# Designing a minibinder for a bacterial SSB domain

The target is the SSB domain of single-stranded DNA-binding protein 1 from Chlorobaculum tepidum.

Target sequence: LNKVMLIGHLGNDPERRETASGQSVVNFTLATSEGFKDSSGNLQERTEWHRIVAWGKLADICSQYLKKGRQVYIEGRLQTRSWDDNKTGDKKYATEIVCTDMQMLG

Starting binder: SSFAEVAAEAGDREELRRALKEMLRRYAEENGFDAPEDELDRVVDFLMDFGEDFEVEDIAEVYVRILRARS

Predicted complex (target, then binder):
């Protein structure tokens, strides 16, 4: 099973692009926040930032309706990609969420 | 983009990391917030992986919005 469910706020307006085959793709960030108690007993909050990728019809919907700061529910799967850094030659890794469902909140 | 400009001026990844963190801290301070160091580190970690794809100012603005909602 590979399933992610997030509620958070968009970090940017979705950036819609087209592939060579004409399929729509969009990328945006989602910020999620969670409270916890630190070792001293003080309440703290931590924000996590996620890269969201949507394809096809869902990409079109996201780019049309979502804006920076909007709260959404995102469901998807984790996907790790890798590439070689042109400047350093180092292997780079990034984990993103491939969106399978989106619901606007708030 | 701000990320591209900072990355072009930075001599190594540690210098880039430090510059991004200072940009975010300053943005938060200008908006009335003393952002926790560990949260700044996490935003910077994200930007180190994805900063070429996003504007630093957009991320900073949404972060400040989140901080304001907490207060």
């Amino acid at each position: 099973l590979n399933k992610v469910m997030l509620i958070g706020h968009l970090g940017n307006d979705p950036e819609r692009r087209e592939t060579a085959s004409g399929q729509s793709v969009v990328n945006f960030t989602l910020a999620t926040s969670e409270g916890f108690k630190d070792s001293s007993g003080n309440l703290q909050e931590r924000t996590e930032w996620h890269r969201i990728v949507a394809w096809g019809k869902l990409a079109d919907i996201c780019s049309q309706y979502l804006k920076k700061g909007r709260q959404v529910y995102i469901e998807g799967r984790l996907q790790t990609r890798s590439w070689d850094d042109n400047k350093t030659g180092d292997k780079k890794y990034a984990t993103e969420i491939v969106c399978t469902d989106m619901q606007m909140l708030g | 983009s701000s990320f591209a400009e900072v990355a072009a001026e930075a001599g190594d990844r540690e210098e880039l990391r430090r510059a991004l963190k200072e940009m975010l801290r300053r943005y938060a301070e200008e908006n009335g917030f003393d952002a926790p160091e560990d949260e700044l580190d996490r935003v910077v970690d994200f930007l180190m992986d994805f900063g070429e794809d996003f504007e630093v100012e957009d991320i900073a603005e949404v972060y400040v919005r989140i901080l304001r909602a907490r207060s």

Every structure and binding outcome here is computed, not measured.

## Helices 3 and 4 and their connecting loop

Step 1. Will leucine in place of each of Phe54 (loop), Asp58 and Arg70 (helix 4) let the binder engage the target more strongly?

Result: No, less strongly, by prediction, so the starting design remains the current lead. Neither design can be placed reliably on the target, leaving no contacts to explain the drop.

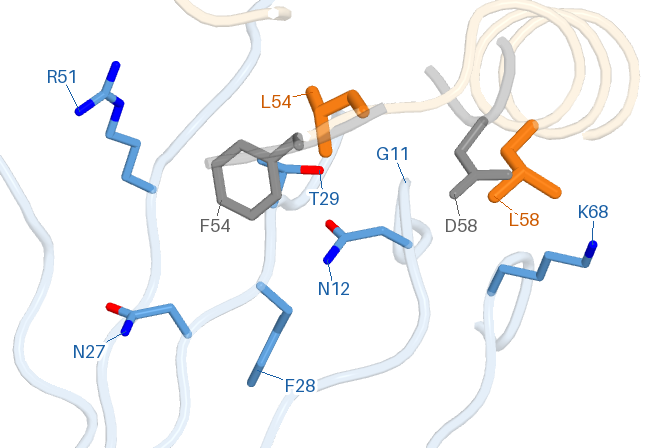
Leucines in place of Phe54 and Asp58 near target Asn12, Thr29 and Lys68, with old side chains gray, new ones orange and target residues blue. Only one of the repeated predictions is pictured each time, with dashes for its possible hydrogen bonds; the text counts only contacts that most of the models share.

Step 2. How does arginine in place of Asp53, in helix 3, stack up against the current lead?

Result: Behind it in predicted binding. The charge is reversed, but with both binding modes uncertain, the cause is unclear.

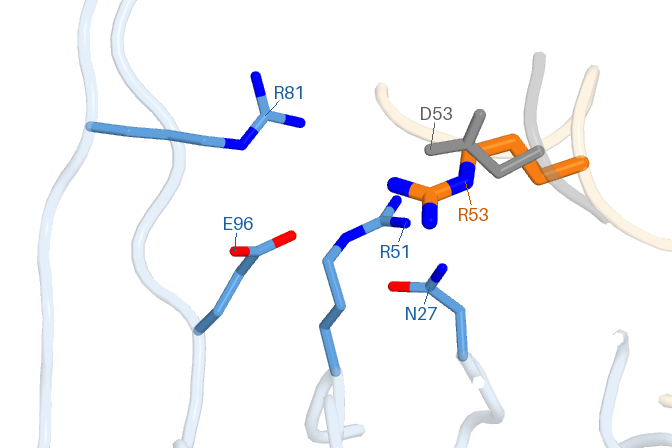
Arginine in place of Asp53, with target Arg51, Arg81 and Glu96.

Step 3. Where does the binder stand with histidine in place of Phe46, isoleucine in place of Asp49 and tyrosine in place of Phe50, all in helix 3?

Result: Slightly ahead in predicted binding, and it becomes the current lead. A defined interface appears on the target's strands. Binder His46 hydrogen-bonds to target Thr29 and rests against Trp49, His50 and Arg51. Binder Tyr50 lies against target Arg51, Ala94 and Glu96 and bonds to the Thr95 backbone, while binder Ile49 grazes target Ala94. Rings bearing polar groups may suit this partly polar surface, though no replacement is tested alone.

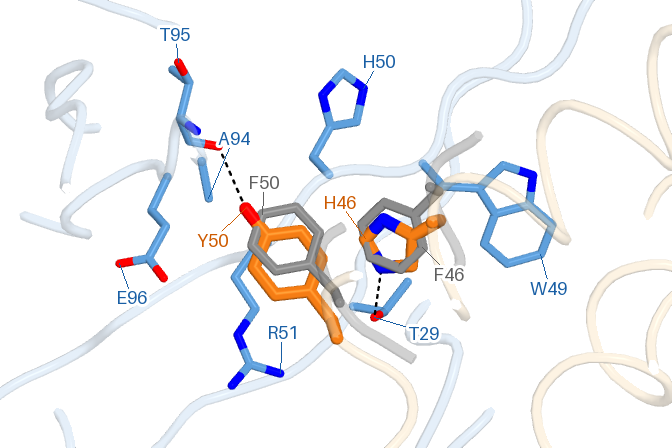
Histidine in place of Phe46 and tyrosine in place of Phe50, with target Thr29, Trp49, Arg51 and Glu96.

Step 4. Would you expect alanine in place of Arg42, phenylalanine in place of His46 (both helix 3) and aspartate in place of Arg65 (helix 4) to loosen the binder's hold?

Result: Yes, the predicted hold loosens. In the current lead, Arg42 leans on target Arg46 and Arg65 skims target Lys68 and Gly69, whereas the variant has no dependable placement. Phenylalanine cannot make histidine's hydrogen bond to target Thr29, which is one possible cause.

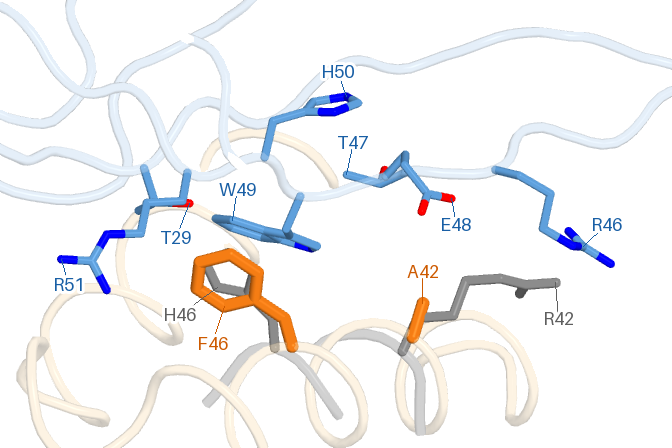
Phenylalanine in place of His46 and alanine in place of Arg42, with target Thr29, Arg46 and Trp49.

Step 5. Will alanine in place of Arg42, alone, strengthen engagement?

Result: No, modelled binding is about as strong, and Arg42 stays. Alanine only brushes target Thr47 and Trp49, giving up both packing and like-charge proximity with target Arg46, effects that may cancel. This points to the other two replacements for the drop in step 4.

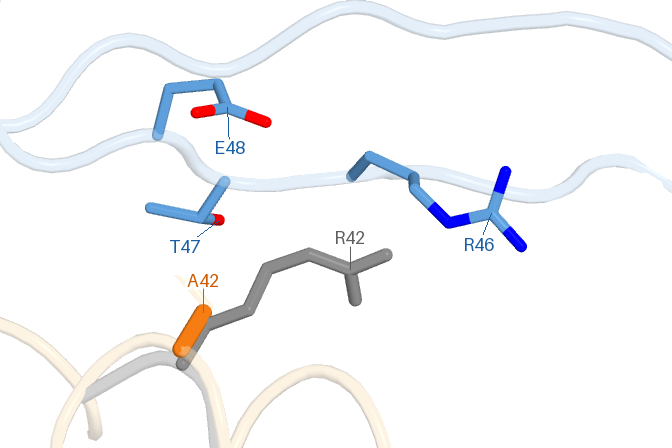
Alanine in place of Arg42, with target Arg46, Thr47 and Glu48.

Step 6. How does phenylalanine in place of His46 compare with the current lead when joined, in helix 4, by leucine in place of Ile59 and aspartate in place of Glu61?

Result: Behind it in computed binding. Beforehand, binder Ile59 sits against target Gly11, Thr29 and Trp49, and binder Glu61 forms a salt bridge with target Lys68. Afterwards, the docking is uncertain. Phe46 is shared with step 4, which suggests that histidine matters.

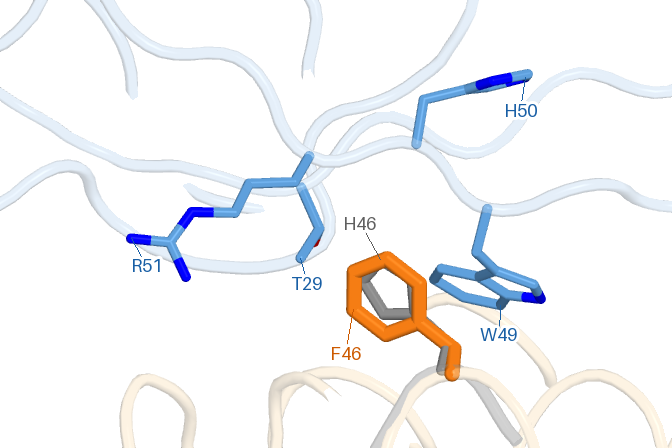
Phenylalanine in place of His46, with target Thr29, Trp49, His50 and Arg51.

Step 7. Where does the binder stand with leucine in place of Val43 (helix 3) and aspartate in place of both Glu61 and Arg65?

Result: Far ahead in predicted binding, and all three carry forward. Binder Leu43 keeps valine's contact with target Trp49, and binder Asp61 keeps the bridge to target Lys68. Binder Asp65 makes no lasting contact, while Tyr50 trades its contacts with target Ala94 and Thr95 for a hydrogen bond to Glu96. Leucine may cover the tryptophan better, and removing a positive charge near the lysine may help, but the contributions cannot be separated.

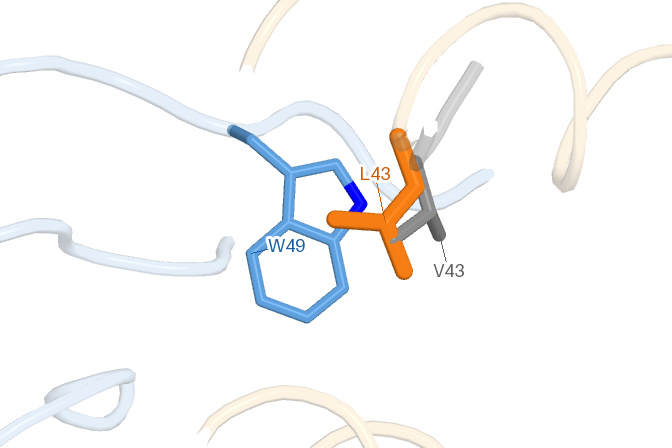
Leucine in place of Val43, with target Trp49.

## Around target Lys68, Gly11 and Arg51

Step 8. Would you expect tryptophan in place of Asp61 to loosen the hold?

Result: Yes, the computed hold loosens greatly. A bulky, neutral ring cannot reproduce the salt bridge to target Lys68, and no clear binding mode remains. Either the bulk or the lost charge could be responsible.

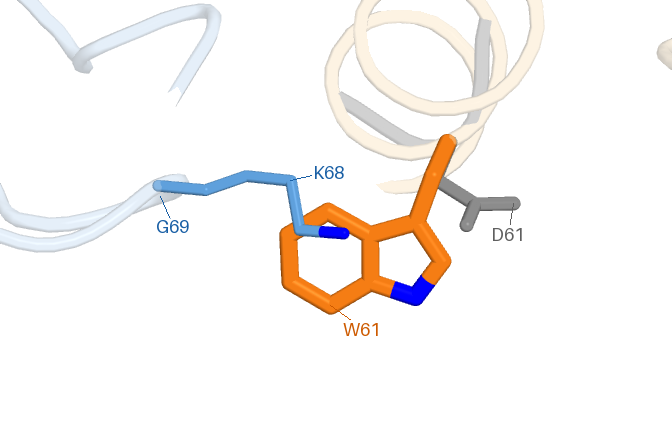
Tryptophan in place of Asp61, with target Lys68 and Gly69.

Step 9. How does a variant with glutamate in place of Asp53, leucine in place of Ile59 and methionine in place of Ala60 (helix 4) stack up?

Result: Roughly level in predicted binding, so none is kept. Either acid at binder position 53 pairs with target Arg51. Binder Leu59 adds contacts with target Gly11 and Thr29, perhaps offset by lost packing of binder Phe54 on target Asn12 and binder Val62 on target Leu10. Neither residue at position 60 steadily touches the target.

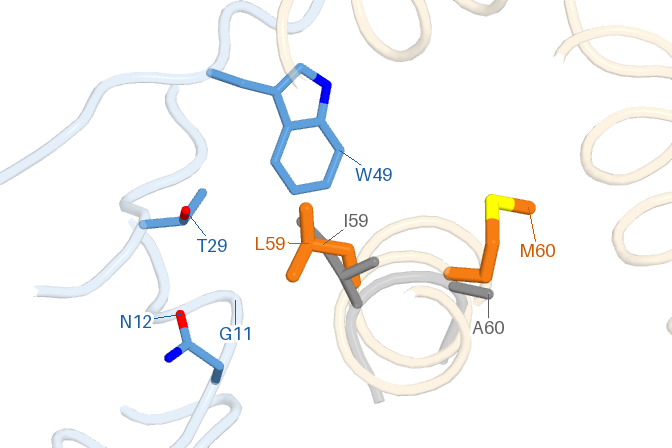
Leucine in place of Ile59 and methionine in place of Ala60, with target Gly11, Thr29 and Trp49.

Step 10. Where do tyrosine in place of Arg42, glutamate in place of Asp58 and serine in place of Val62 (helix 4) leave the binder?

Result: Far behind the current lead in modelled binding, with no trustworthy placement. In the current lead, Arg42 bridges to target Glu48, Asp58 bridges to target Lys68, and Val62 nestles against target Leu10, Gly11 and Lys68. Small, polar serine may forfeit that packing, although any of the three could contribute.

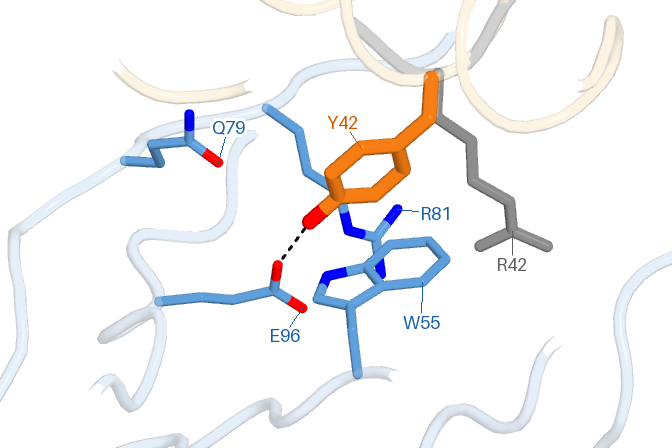
Tyrosine in place of Arg42, with the old binder laid onto the new pose near target Trp55, Gln79, Arg81 and Glu96.

Step 11. Where does phenylalanine in place of Tyr50 stand against the current lead?

Result: Probably behind in predicted binding, so tyrosine stays. The ring still meets target Arg51 and Glu96 and now also Ala94, but it lacks the hydroxyl that bonds to Glu96, a plausible cost.

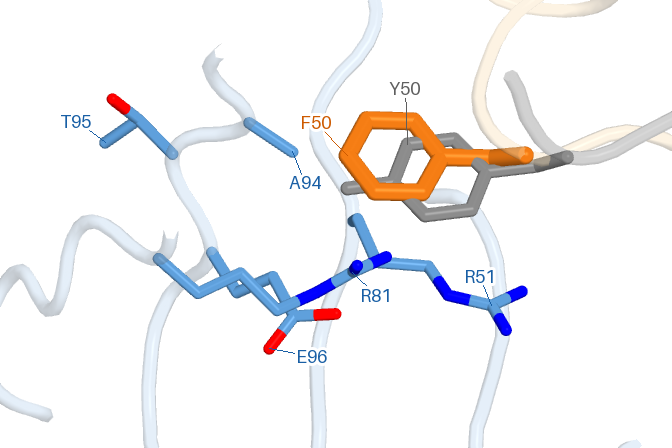
Phenylalanine in place of Tyr50, with target Arg51, Ala94 and Glu96.

## Along binder helix 4

Step 12. Would you expect phenylalanine in place of Ile66 to loosen the hold?

Result: Yes, it is predicted to loosen sharply. Isoleucine makes only glancing contact with target Ala31, Ser33, Thr47 and Trp49, yet the variant finds no convincing fit. The ring may be too large for this spot.

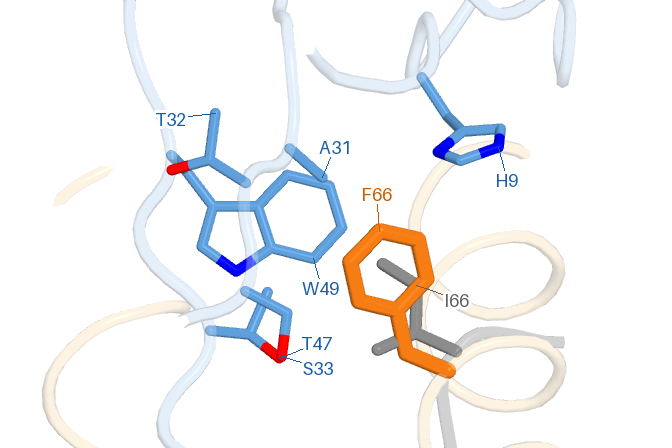
Phenylalanine in place of Ile66, with target Ala31, Ser33, Thr47 and Trp49.

Step 13. Will threonine in place of Ile66 let the binder engage more strongly?

Result: No, far less strongly in the prediction, again without a reliable placement. Since threonine is smaller, crowding cannot explain both outcomes. The position may need isoleucine's particular nonpolar shape, perhaps partly to support the binder's fold, but its light target contacts do not settle this.

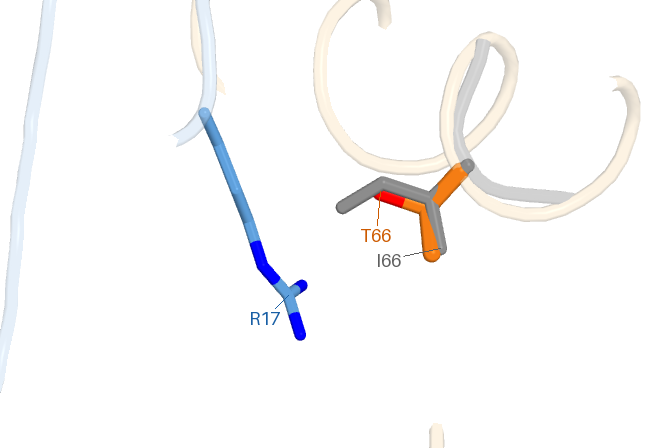
Threonine in place of Ile66, with the old binder laid onto the new pose near target Arg17.

Step 14. How does glycine in place of Asp58 stack up?

Result: Behind the current lead in computed binding. Packing and a salt bridge with target Lys68 dwindle to faint contact, and binder Val62 loses target Leu10. Glycine may also destabilize the helix.

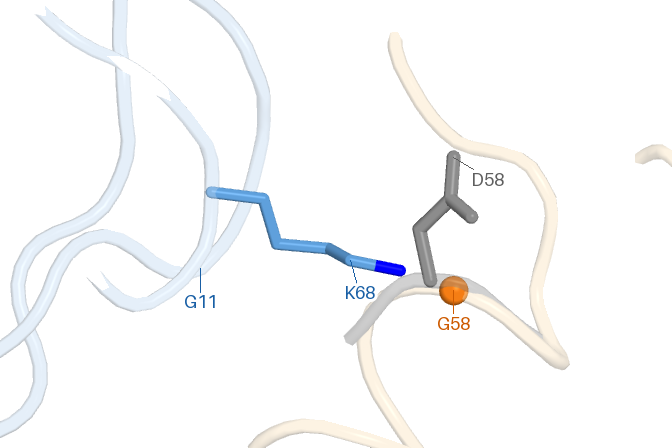
Glycine in place of Asp58, with target Gly11 and Lys68.

## The target strand at Glu45 to Thr47

Step 15. Where does asparagine in place of Glu39, in helix 3, leave the binder?

Result: Ahead in predicted binding, making it the current lead. Glutamate hydrogen-bonds to the side chain and backbone of target Thr47. Asparagine keeps the backbone bond and adds bonds to the side chain and backbone of target Glu45. A neutral amide, able to donate hydrogen bonds, probably suits this acidic neighbor better. The gain comes despite lost salt bridges from binder Asp61 to target Lys68 and binder Arg70 to target Glu45.

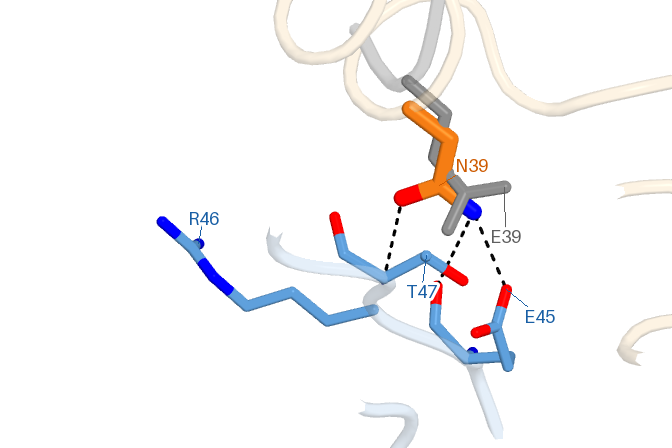
Asparagine in place of Glu39, with target Glu45, Arg46 and Thr47.

Step 16. Would you expect glutamate in place of each of Arg13 (helix 2), Asn39 and Asp53 to loosen the hold?

Result: Yes, the modelled hold is far looser. Binder Glu13 gains a salt bridge to target Lys92, and binder Glu53 retains target Arg51. However, binder position 39 loses its bonds to target Glu45, and binder Tyr50 its bond to target Glu96. Undoing step 15 likely contributes, though it may not explain the whole drop.

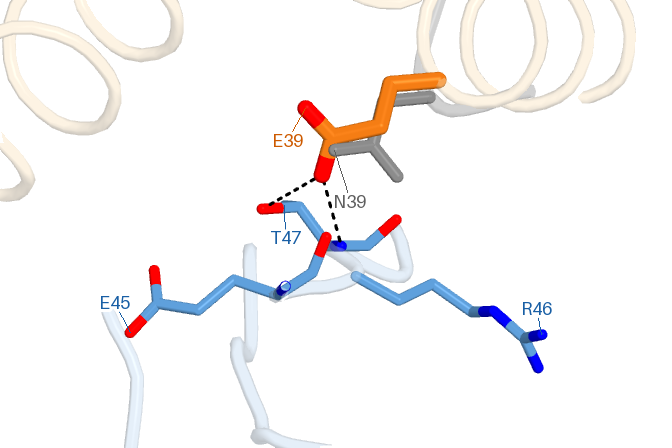
Glutamate in place of Asn39, with target Glu45, Arg46 and Thr47.

## The whole interface

The best design comes from step 15 and is predicted to bind far better than the start. It carries Asn39, Leu43, His46, Ile49, Tyr50, Asp61 and Asp65.

Final binder: SSFAEVAAEAGDREELRRALKEMLRRYAEENGFDAPEDNLDRLVDHLMIYGEDFEVEDIADVYVDILRARS

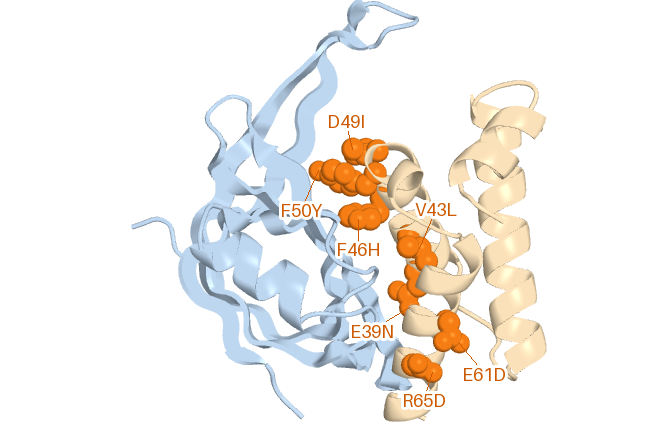
The final complex, with the target pale blue, the binder pale orange and side chains that differ from the start as orange spheres.

On binder helix 3, the predictions favor an amide at 39 for target Glu45 and Thr47, and probably tyrosine at 50 for target Glu96. Grouped replacements support leucine at 43 against target Trp49, histidine at 46 for target Thr29, and either acid at 53 for target Arg51. Binder Ile49 adds nonpolar contact with target Trp83, and Phe54 in the loop covers target Asn12 and Thr29.

On helix 4, they favor aspartate at 58 for target Lys68 and isoleucine at 66. The best model also sets binder Ile59 and Tyr63 against target Trp49, and nonpolar Val62 against target Gly11 and Lys68.

The predictions argue against glutamate at binder position 39, glycine at 58, tryptophan at 61, and phenylalanine or threonine at 66. Less certainly, they disfavor phenylalanine at 46 and 50, where this target appears to prefer rings that can also form hydrogen bonds.